The target is a DinB-like domain-containing protein from Verrucomicrobiales.

Target sequence: MTPLIDANLSYLAQAERLLELLDDGAFTRSAAGFYHSTIGGHLRHCLDHYDSFITGLPDGKVDYDARMRLPELESQTASALVKTSEIREGLQQVTRDALPGTLQVKMDCGFRENDWQPSSPGRELQFLVSHTVHHFAMIGGICRELGIELEDGFGIAPSTLRHRSALSA

Starting nanobody sequence: QVKLEESGGGLVQAGGSLRLSCAASGSTIGILRMGWFRQAPGKEREFVADIGAYGTLTYYADSVKGRFTIYRDNYKNTVYLQMNSLKPEDTAVYYCNARDLLTREDYWGQGTQVTVSS

Computed backbone of the complex, before any changes:
């Protein structure tokens, strides 16, 4: 459990550093090479999923479809930074709490809106790693299109970084 | 400037419940982390609970865990404290606090009295 939480905390810390680098203009700039998506849109999407996970844990029910999609989280770096910090602190709080053994999870995969599926906190943390890595790869591509320099290792999966380190030894 | 208005205090018997409300208003309202402190006569002000600006994060003092619940309205700067299973030891003036996370300024309400009789 702790390594999965640490991996997700690492991505949230990367997001905070990126947000401190960007102004709102860069954050909202549409990137033609990436389906006219924005850094802000991709990040808000990730933050919404983390929020759903953290707030659903006490009831054992995580509904990724009930995301709030707050516009300021994809248009204002200051708002996104505050939200990212709340999520990171909230995820650290999860390590201190007793966790349910199982979860019920809802995520739109078609036309059935109330299809709950069994899962666990560990499985959802694995999903959040993969989900975040995907969107961070898109953010990285957008940054390269916009000429924004990123820190080394941004958006790289933890398993890929370990593999790279093993190869360079 | 941010102005905080508390309500919901009063007299209640031990084992009872109260809900406190605090609404933030002003010409320039930033991104507010909000919470509650309390002060009994002759004692220092002590932390009760707080909630993050977006409702994801909550903290409680050990003395109130499981009995008190803090929550806030979506898109609004109003925070609530649901107080259940009240004890005489919960008797205090309850103060709303807001911290603007951009300016780091703290704002305080005037307080609302909660009295729990045995």
């Amino acid at each position: 459990m702790t390594p999965l939480i640490d991996a997700n905390l690492s991505y949230l810390a990367q997001a905070e550093r990126l947000l401190e680098l960007l102004d709102d203009g860069a954050f909202t700039r549409s990137a033609a090479g990436f389906y006219h998506s924005t850094i802000g849109g991709h990040l808000r999407h990730c933050l919404d999923h983390y929020d759903s996970f953290i707030t659903g844990l006490p009831d054992g029910k995580v509904d990724y479809d009930a995301r709030m999609r707050l516009p300021e989280l994809e248009s204002q770096t200051a708002s996104a930074l505050v939200k990212t910090s709340e999520i990171r602190e909230g995820l650290q709080q999860v390590t201190r709490d007793a966790l349910p053994g199982t979860l019920q999870v809802k995520m739109d995969c078609g036309f059935r809106e109330n299809d709950w599926q069994p899962s666990s906190p560990g499985r959802e943390l694995q999903f959040l790693v993969s989900h975040t890595v995907h969107h961070f790869a898109m953010i990285g591509g957008i940054c390269r299109e916009l000429g924004i320099e990123l820190e080394d290792g941004f958006g790289i999966a933890p398993s890929t970084l370990r593999h790279r380190s093993a190869l360079s030894a | 400037q941010v102005k905080l208005e508390e309500s919901g205090g009063g007299l209640v018997q031990a084992g009872g419940s109260l809900r406190l409300s605090c609404a933030a208003s002003g010409s320039t309202i930033g991104i507010l982390r909000m919470g509650w402190f309390r002060q009994a006569p002759g004692k220092e002000r002590e932390f009760v609970a707080d909630i993050g600006a977006y409702g994801t994060l909550t903290y409680y003092a050990d003395s109130v865990k499981g009995r008190f619940t803090i929550y806030r309205d979506n898109y609004k700067n109003t925070v609530y404290l649901q107080m259940n299973s009240l004890k005489p030891e919960d008797t205090a003036v309850y103060y709303c606090n807001a911290r603007d996370l951009l300016t780091r300024e703290d704002y305080w309400g005037q307080g609302t009295q909660v009295t729990v009789s045995s």

All structures here are generated by a model, and the effects on binding are predicted from them rather than measured.

The first variant carries L102G, in CDR3 of the nanobody, and its predicted binding is far weaker than that of the starting design. The leucine only grazes target A78, yet with glycine the binder cannot be placed on the target with confidence. So slight a contact does not explain the loss, although glycine may leave the loop too flexible. The starting design remains the incumbent.

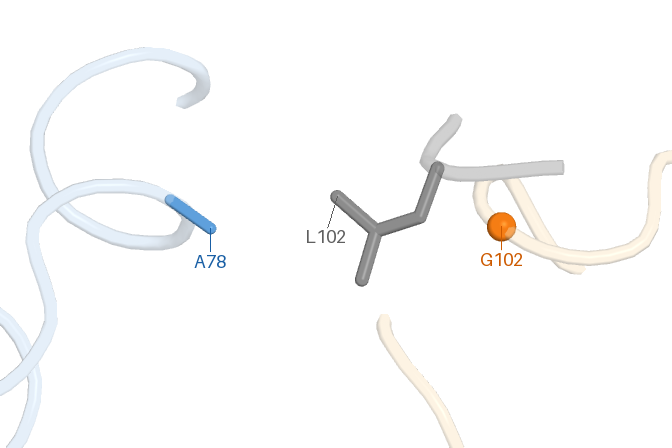
Binder mutation L102G beside target A78, with the old side chain in gray, the new residue in orange and the target in blue. These views use one predicted model apiece and draw its polar contacts as dashes; the text follows the consensus of the predictions, so the two can differ.

The next variant, Y54F+T56S in CDR2, is predicted to be helpful and becomes the incumbent. Binder F54 keeps the tyrosine's packing against target L70, L73, V82 and K83 and adds S79, while giving up the packing and backbone hydrogen bond with E86. Binder S56 retains the threonine's hydrogen bonds to target D51 and K83 but no longer rests against target I54 and I87. Nearby, binder L57 leaves target E89 and gains target D51 and I54, binder Y59 loses its hydrogen bond to target E89, and framework N74 parts from target M68.

Removing the ring hydroxyl may suit a largely hydrophobic patch, and removing the threonine methyl may make room for binder L57. Since the mutations arrive together, neither can be credited alone.

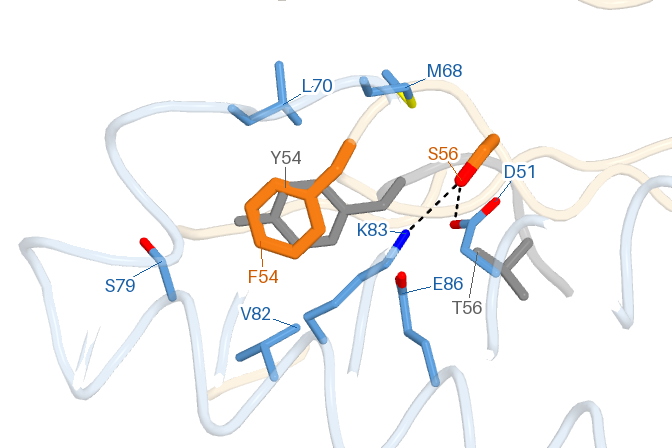
Y54F+T56S on the binder, with target D51, L70, S79, V82, K83 and E86.

With F54Y+G55E, predicted binding is much weaker than the incumbent's. Binder G55 has no persistent contact with the target, and the variant has no reliable placement. Tyrosine at position 54 is compatible with an interface in the starting design, which casts suspicion on the glutamate. It may disturb a turn that needs glycine or bring negative charge too near an acidic surface, but its effect is not isolated.

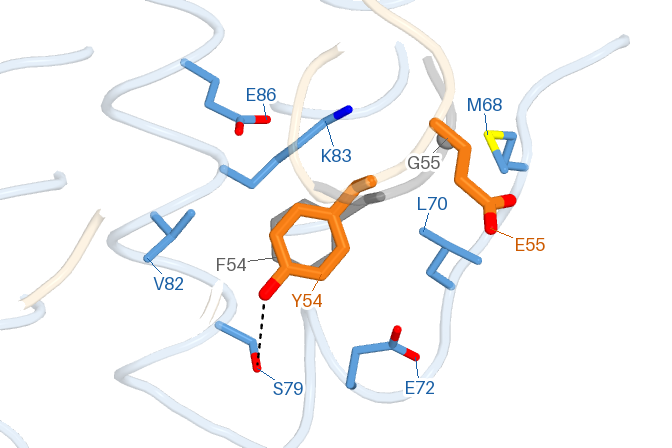
F54Y+G55E on the binder, shown with target M68, L70, E72, K83 and E86.

Y59G+L102S, which alters both CDR2 and CDR3, is predicted to be very harmful. In the incumbent, Y59 brushes target G90 and Q93, and L102 lightly touches target V82; neither replacement holds a lasting contact. Binder R33 also switches its salt bridge from target E89 to E86. These changes look small for such a loss, so one or both of the original side chains may help to support the binder's own loops.

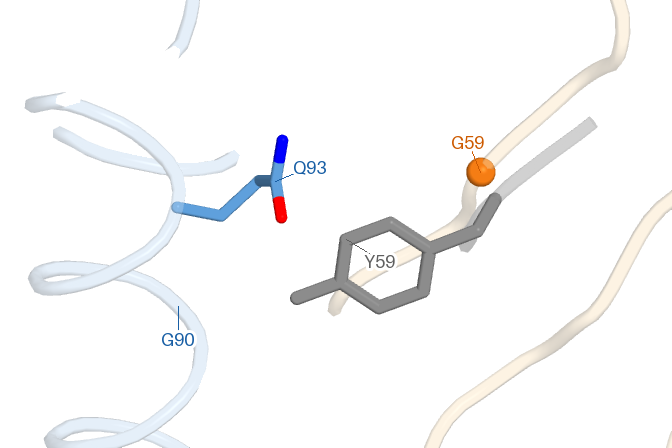
The Y59G mutation beside target G90 and Q93.

The single mutation F54R weakens predicted binding greatly. The phenylalanine ring lies against target L70, L73, S79, V82 and K83, whereas the arginine variant yields no convincing complex. A flexible, charged side chain is probably a poor match for the leucines and valine of this patch, and target K83 may repel it.

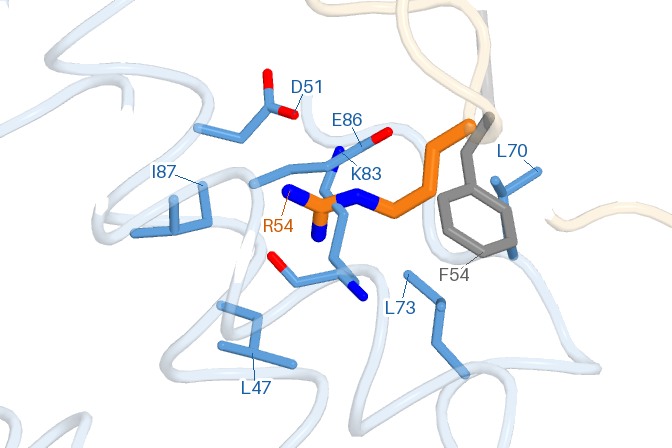
F54R, with the variant laid onto the earlier design's pose, among target D51, L70, L73, K83 and E86.

L102W, in CDR3, is predicted to do considerable harm. The leucine's glancing contact with target V82 gives way to an equally marginal one between the tryptophan and target L81. The larger ring thus adds no substantial packing. The contacts leave the size of the loss unexplained, though the bulk may be hard for the loop to accommodate.

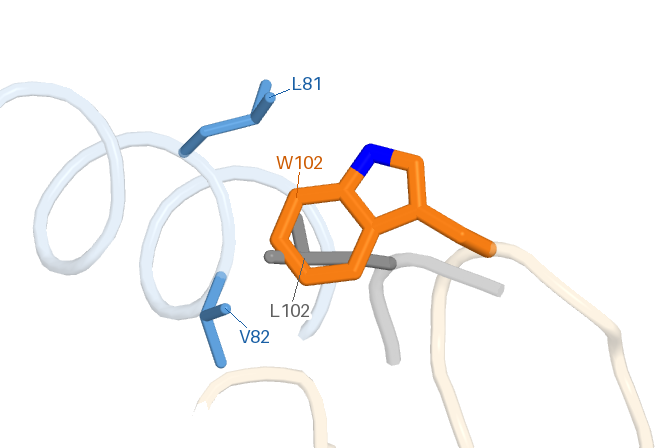
L102W near target L81 and V82, with the old binder laid onto the new pose.

For F54W, predicted binding is again far weaker. The tryptophan keeps all the packing partners of the phenylalanine, adds target E86 and forms a hydrogen bond to target E72, while binder L57 loses its contact with target D51. On contacts alone this would look like a gain. One possible reading is that the larger ring fits only by shifting the rest of CDR2, so that touching more residues does not amount to fitting better.

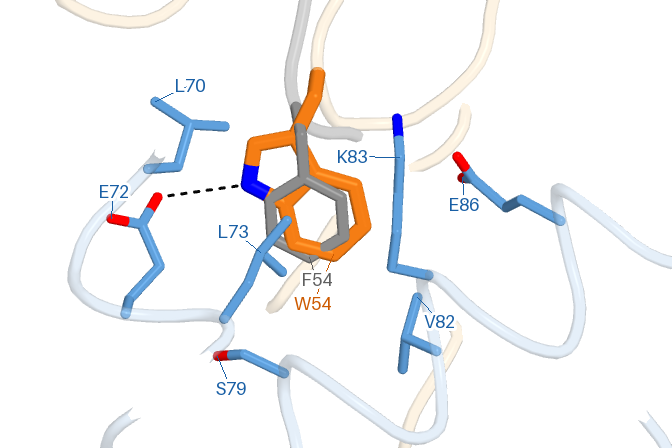
F54W on the binder, surrounded by target L70, E72, L73, V82, K83 and E86.

The CDR2 pair A53L+L57V is predicted to be strongly harmful. In the incumbent, the backbone of A53 forms a hydrogen bond to target E86, and L57 lies across target D51, I54, E86 and I87. The variant's position on the target is uncertain. Leucine might crowd the close approach that a backbone hydrogen bond requires, and the shorter, branched valine might not span the same surface; either could be responsible.

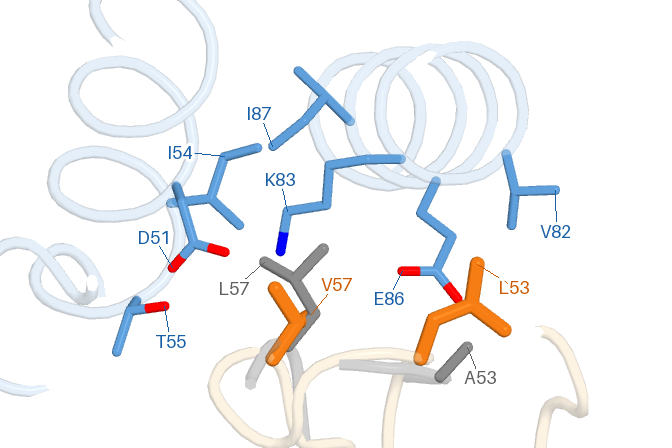
A53L+L57V, with the variant laid onto the earlier design's pose, beside target D51, I54, V82, E86 and I87.

R33Y+F54Y, spanning CDR1 and CDR2, gives much weaker predicted binding. It removes the arginine that forms a salt bridge with target E89 and returns a hydroxyl to the ring that sits against target L70, L73 and V82. No dependable arrangement of the complex emerges. Losing a positive charge opposite an acidic stretch of helix is a plausible cause, but it cannot be separated from the change at binder position 54.

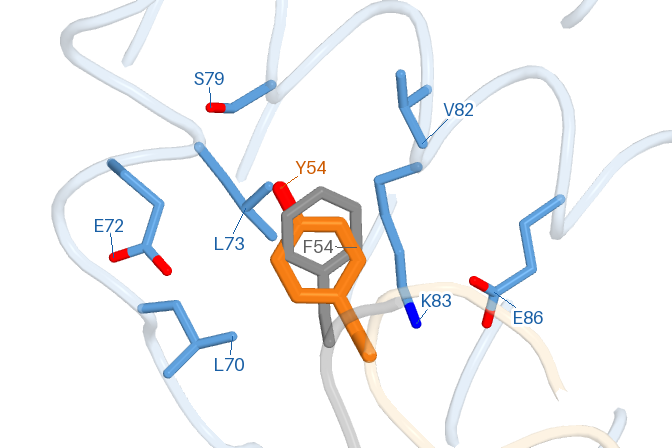
The F54Y mutation with target L70, E72, L73, V82, K83 and E86.

When CDR2 carries S56R+L57N, the predicted effect is severely harmful. The serine's hydrogen bonds to target D51 and K83 and the leucine's packing around target I54 and I87 have no clear successors, because the variant cannot be placed reliably. Arginine could in principle pair with the aspartate, but it may be too long for the site, and asparagine puts a polar amide where hydrocarbon met the isoleucines.

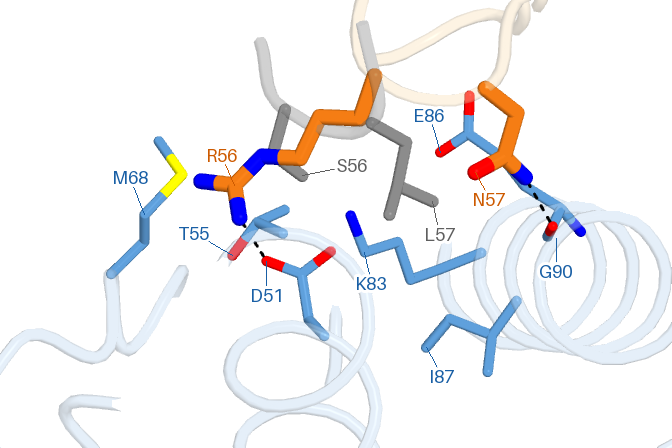
S56R+L57N on the binder, with target D51, T55, M68, K83, E86 and I87.

Predicted binding is also far weaker with I31M+F54M. Binder I31, in CDR1, rests on target V82, part of the patch covered by binder F54, and the variant has no well-defined binding mode. Methionine preserves hydrophobic character but is more flexible than either original residue. The result suggests that shape matters in at least one of these positions.

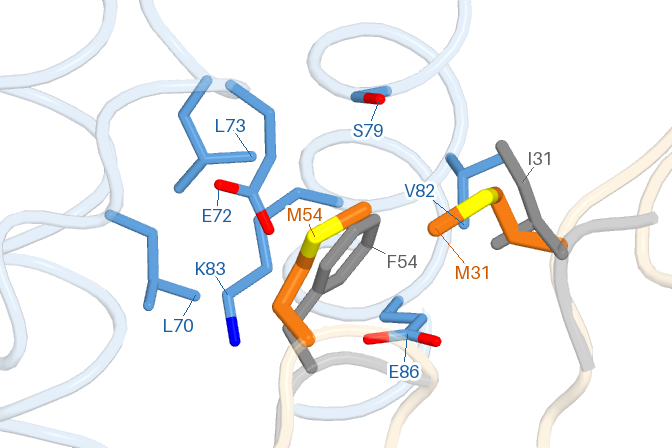
I31M+F54M on the binder, near target L70, L73, S79, V82 and K83.

L102V is predicted to be harmless, with binding essentially unchanged, and the incumbent keeps its leucine. Valine makes the same light contact with target V82. Set beside the results for glycine, tryptophan and, less directly, serine, this suggests that binder position 102 suits an aliphatic side chain of moderate size, even though it makes little contact with the target.

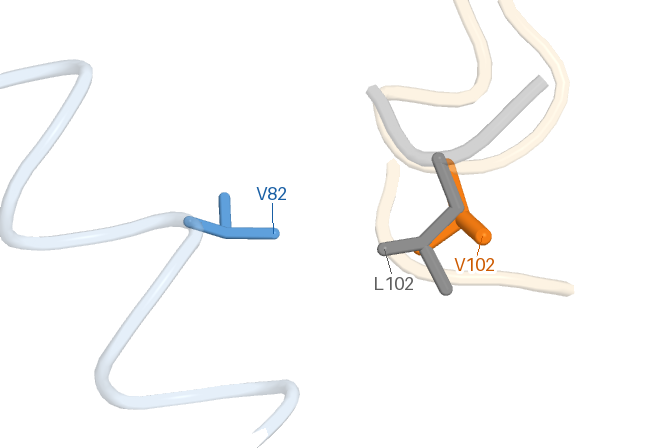
L102V on the binder, next to target V82.

The combination I31L+F54L makes predicted binding much weaker. Both original residues bear on target V82, and with leucines in their place no trustworthy complex is obtained. The first mutation only moves a branch point, whereas the second exchanges a flat ring for a smaller aliphatic group. This variant alone cannot show which matters more.

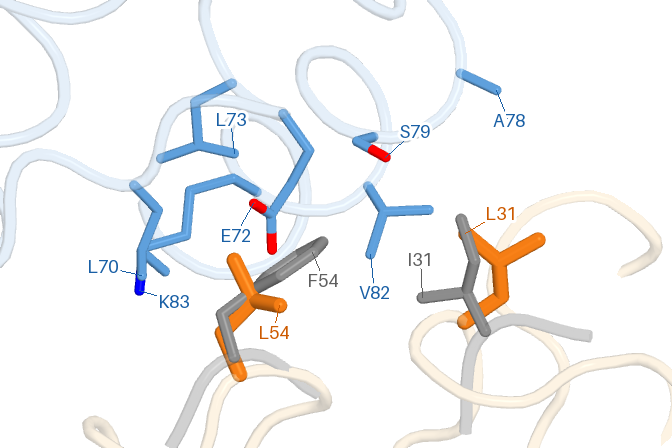
I31L+F54L on the binder, with target L70, L73, A78, S79, V82 and K83.

Taken alone, F54L is predicted to be very harmful. The binder again lacks a settled placement, so this mutation is sufficient for a large loss without I31L. Leucine presumably cannot cover the surface from target L70 and L73 to V82 and K83 as an aromatic ring does. Together with the tryptophan result, this points to a narrow preference in size and shape.

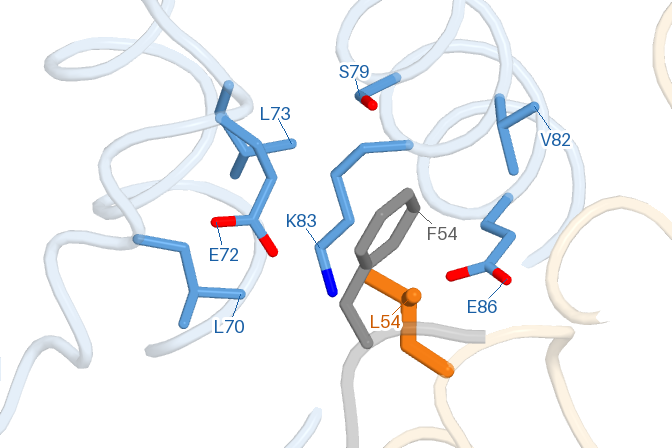
F54L on the binder, among target L70, L73, S79, V82 and K83.

With L101K in CDR3, predicted binding is stronger, and the variant becomes the incumbent, retaining Y54F+T56S. The lysine still packs against target V82, as the leucine did, and adds a salt bridge to target E89. Binder R33 moves its own salt bridge from target E89 to E86, and binder I31 gains contact with target A78.

Lysine appears to suit this boundary between hydrophobic and acidic surfaces because its hydrocarbon stem can pack while its charged tip reaches a carboxylate. Each of these target glutamates now has a positive partner, whereas in Y59G+L102S the same arginine shift came with no new partner for E89.

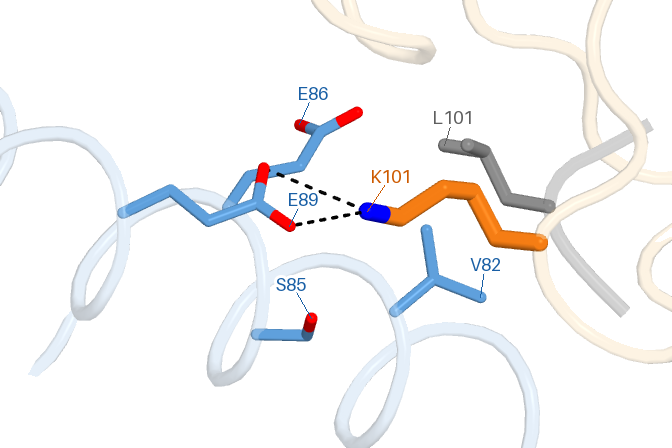
L101K on the binder, facing target V82, S85, E86 and E89.

On this background, the CDR2 mutation L57E is predicted to be highly harmful. The leucine contacts target D51, I54, E86 and I87, and the glutamate variant cannot be positioned with any assurance. The likely difficulty is twofold: a carboxylate is costly to bury against isoleucines, and the flanking acidic residues would repel it.

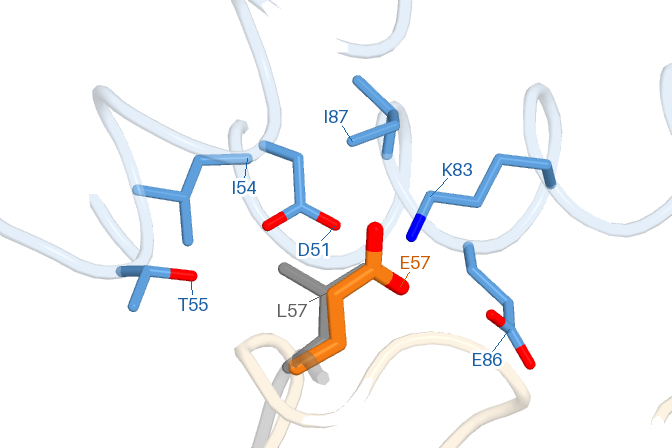
L57E, with the variant laid onto the earlier design's pose, beside target D51, I54, K83, E86 and I87.

S56K leaves predicted binding far weaker than the incumbent's. The lysine forms a salt bridge with target D51 and packs against target D51, T55 and M68, but the serine's hydrogen bond to target K83 is gone. Binder L57 also loses target I87, and binder Y59 loses target Q93. A small hydroxyl can engage an acid and a base together, whereas a long cation may repel target K83 and displace its own neighbours. The new salt bridge seemingly does not repay those costs.

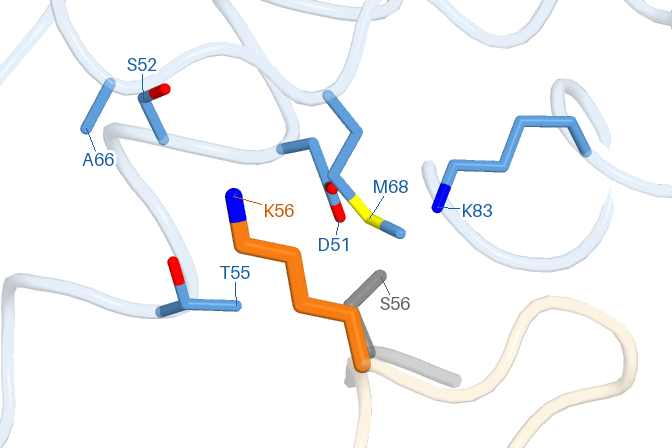
S56K on the binder, with target D51, T55, M68 and K83.

I31W+S56E, in CDR1 and CDR2, is predicted to cause substantial harm. In the incumbent, I31 sits against target A78 and V82, and S56 is hydrogen-bonded to target D51 and K83; the variant gives no credible interface to compare. Tryptophan may be too bulky against the helix, and glutamate may be both too long and repelled by target D51, but their contributions are not separated.

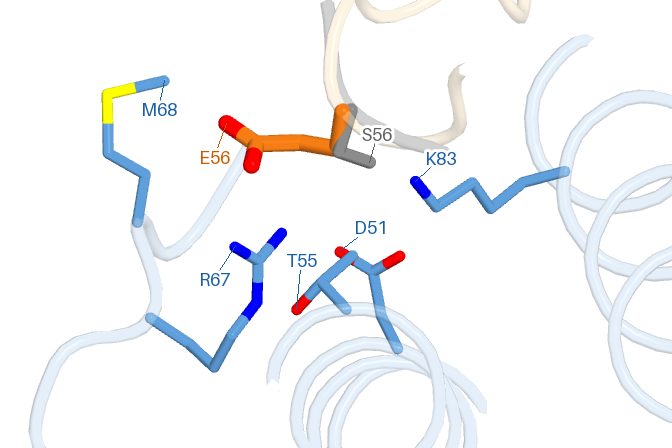
The S56E mutation near target D51, T55, R67, M68 and K83.

The best design overall is Y54F+T56S+L101K, whose interface is modelled with confidence and whose predicted binding is far stronger than that of the starting nanobody.

Final nanobody sequence: QVKLEESGGGLVQAGGSLRLSCAASGSTIGILRMGWFRQAPGKEREFVADIGAFGSLTYYADSVKGRFTIYRDNYKNTVYLQMNSLKPEDTAVYYCNARDKLTREDYWGQGTQVTVSS

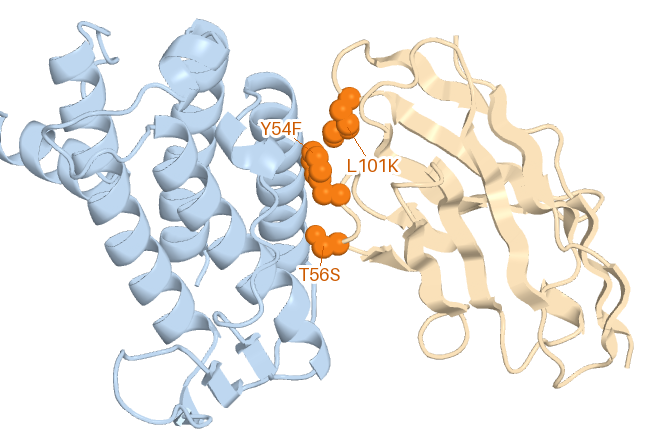
The final complex, with the target in pale blue, the binder in pale orange and the side chains of Y54F+T56S+L101K as orange spheres.

Against this target, the predictions favor an interface carried by a closely fitted CDR2. Binder position 54 does best with phenylalanine against target L70, L73, S79, V82 and K83. Position 56 suits a small hydroxyl side chain that reaches target D51 and K83, and position 57 a leucine against target I54 and I87. Binder A53, whose backbone bonds to target E86, is best retained along with G55, although both were changed only in combination with other mutations.

Around this core, the predictions favor positive charge opposite the target's helical glutamates, with binder R33 paired to E86 and binder K101 to E89. Moderate aliphatic side chains suit the surroundings of target V82: isoleucine at binder position 31, and leucine or valine at 102. The changes to avoid are a larger, aliphatic or charged residue at binder position 54, a long charged one at 56, an acid at 57, and a very small or very bulky one at 102. Added charge is predicted to help where it preserves the existing packing, as at binder position 101, while a new salt bridge or hydrogen bond that disturbs the fit of CDR2 is not favored.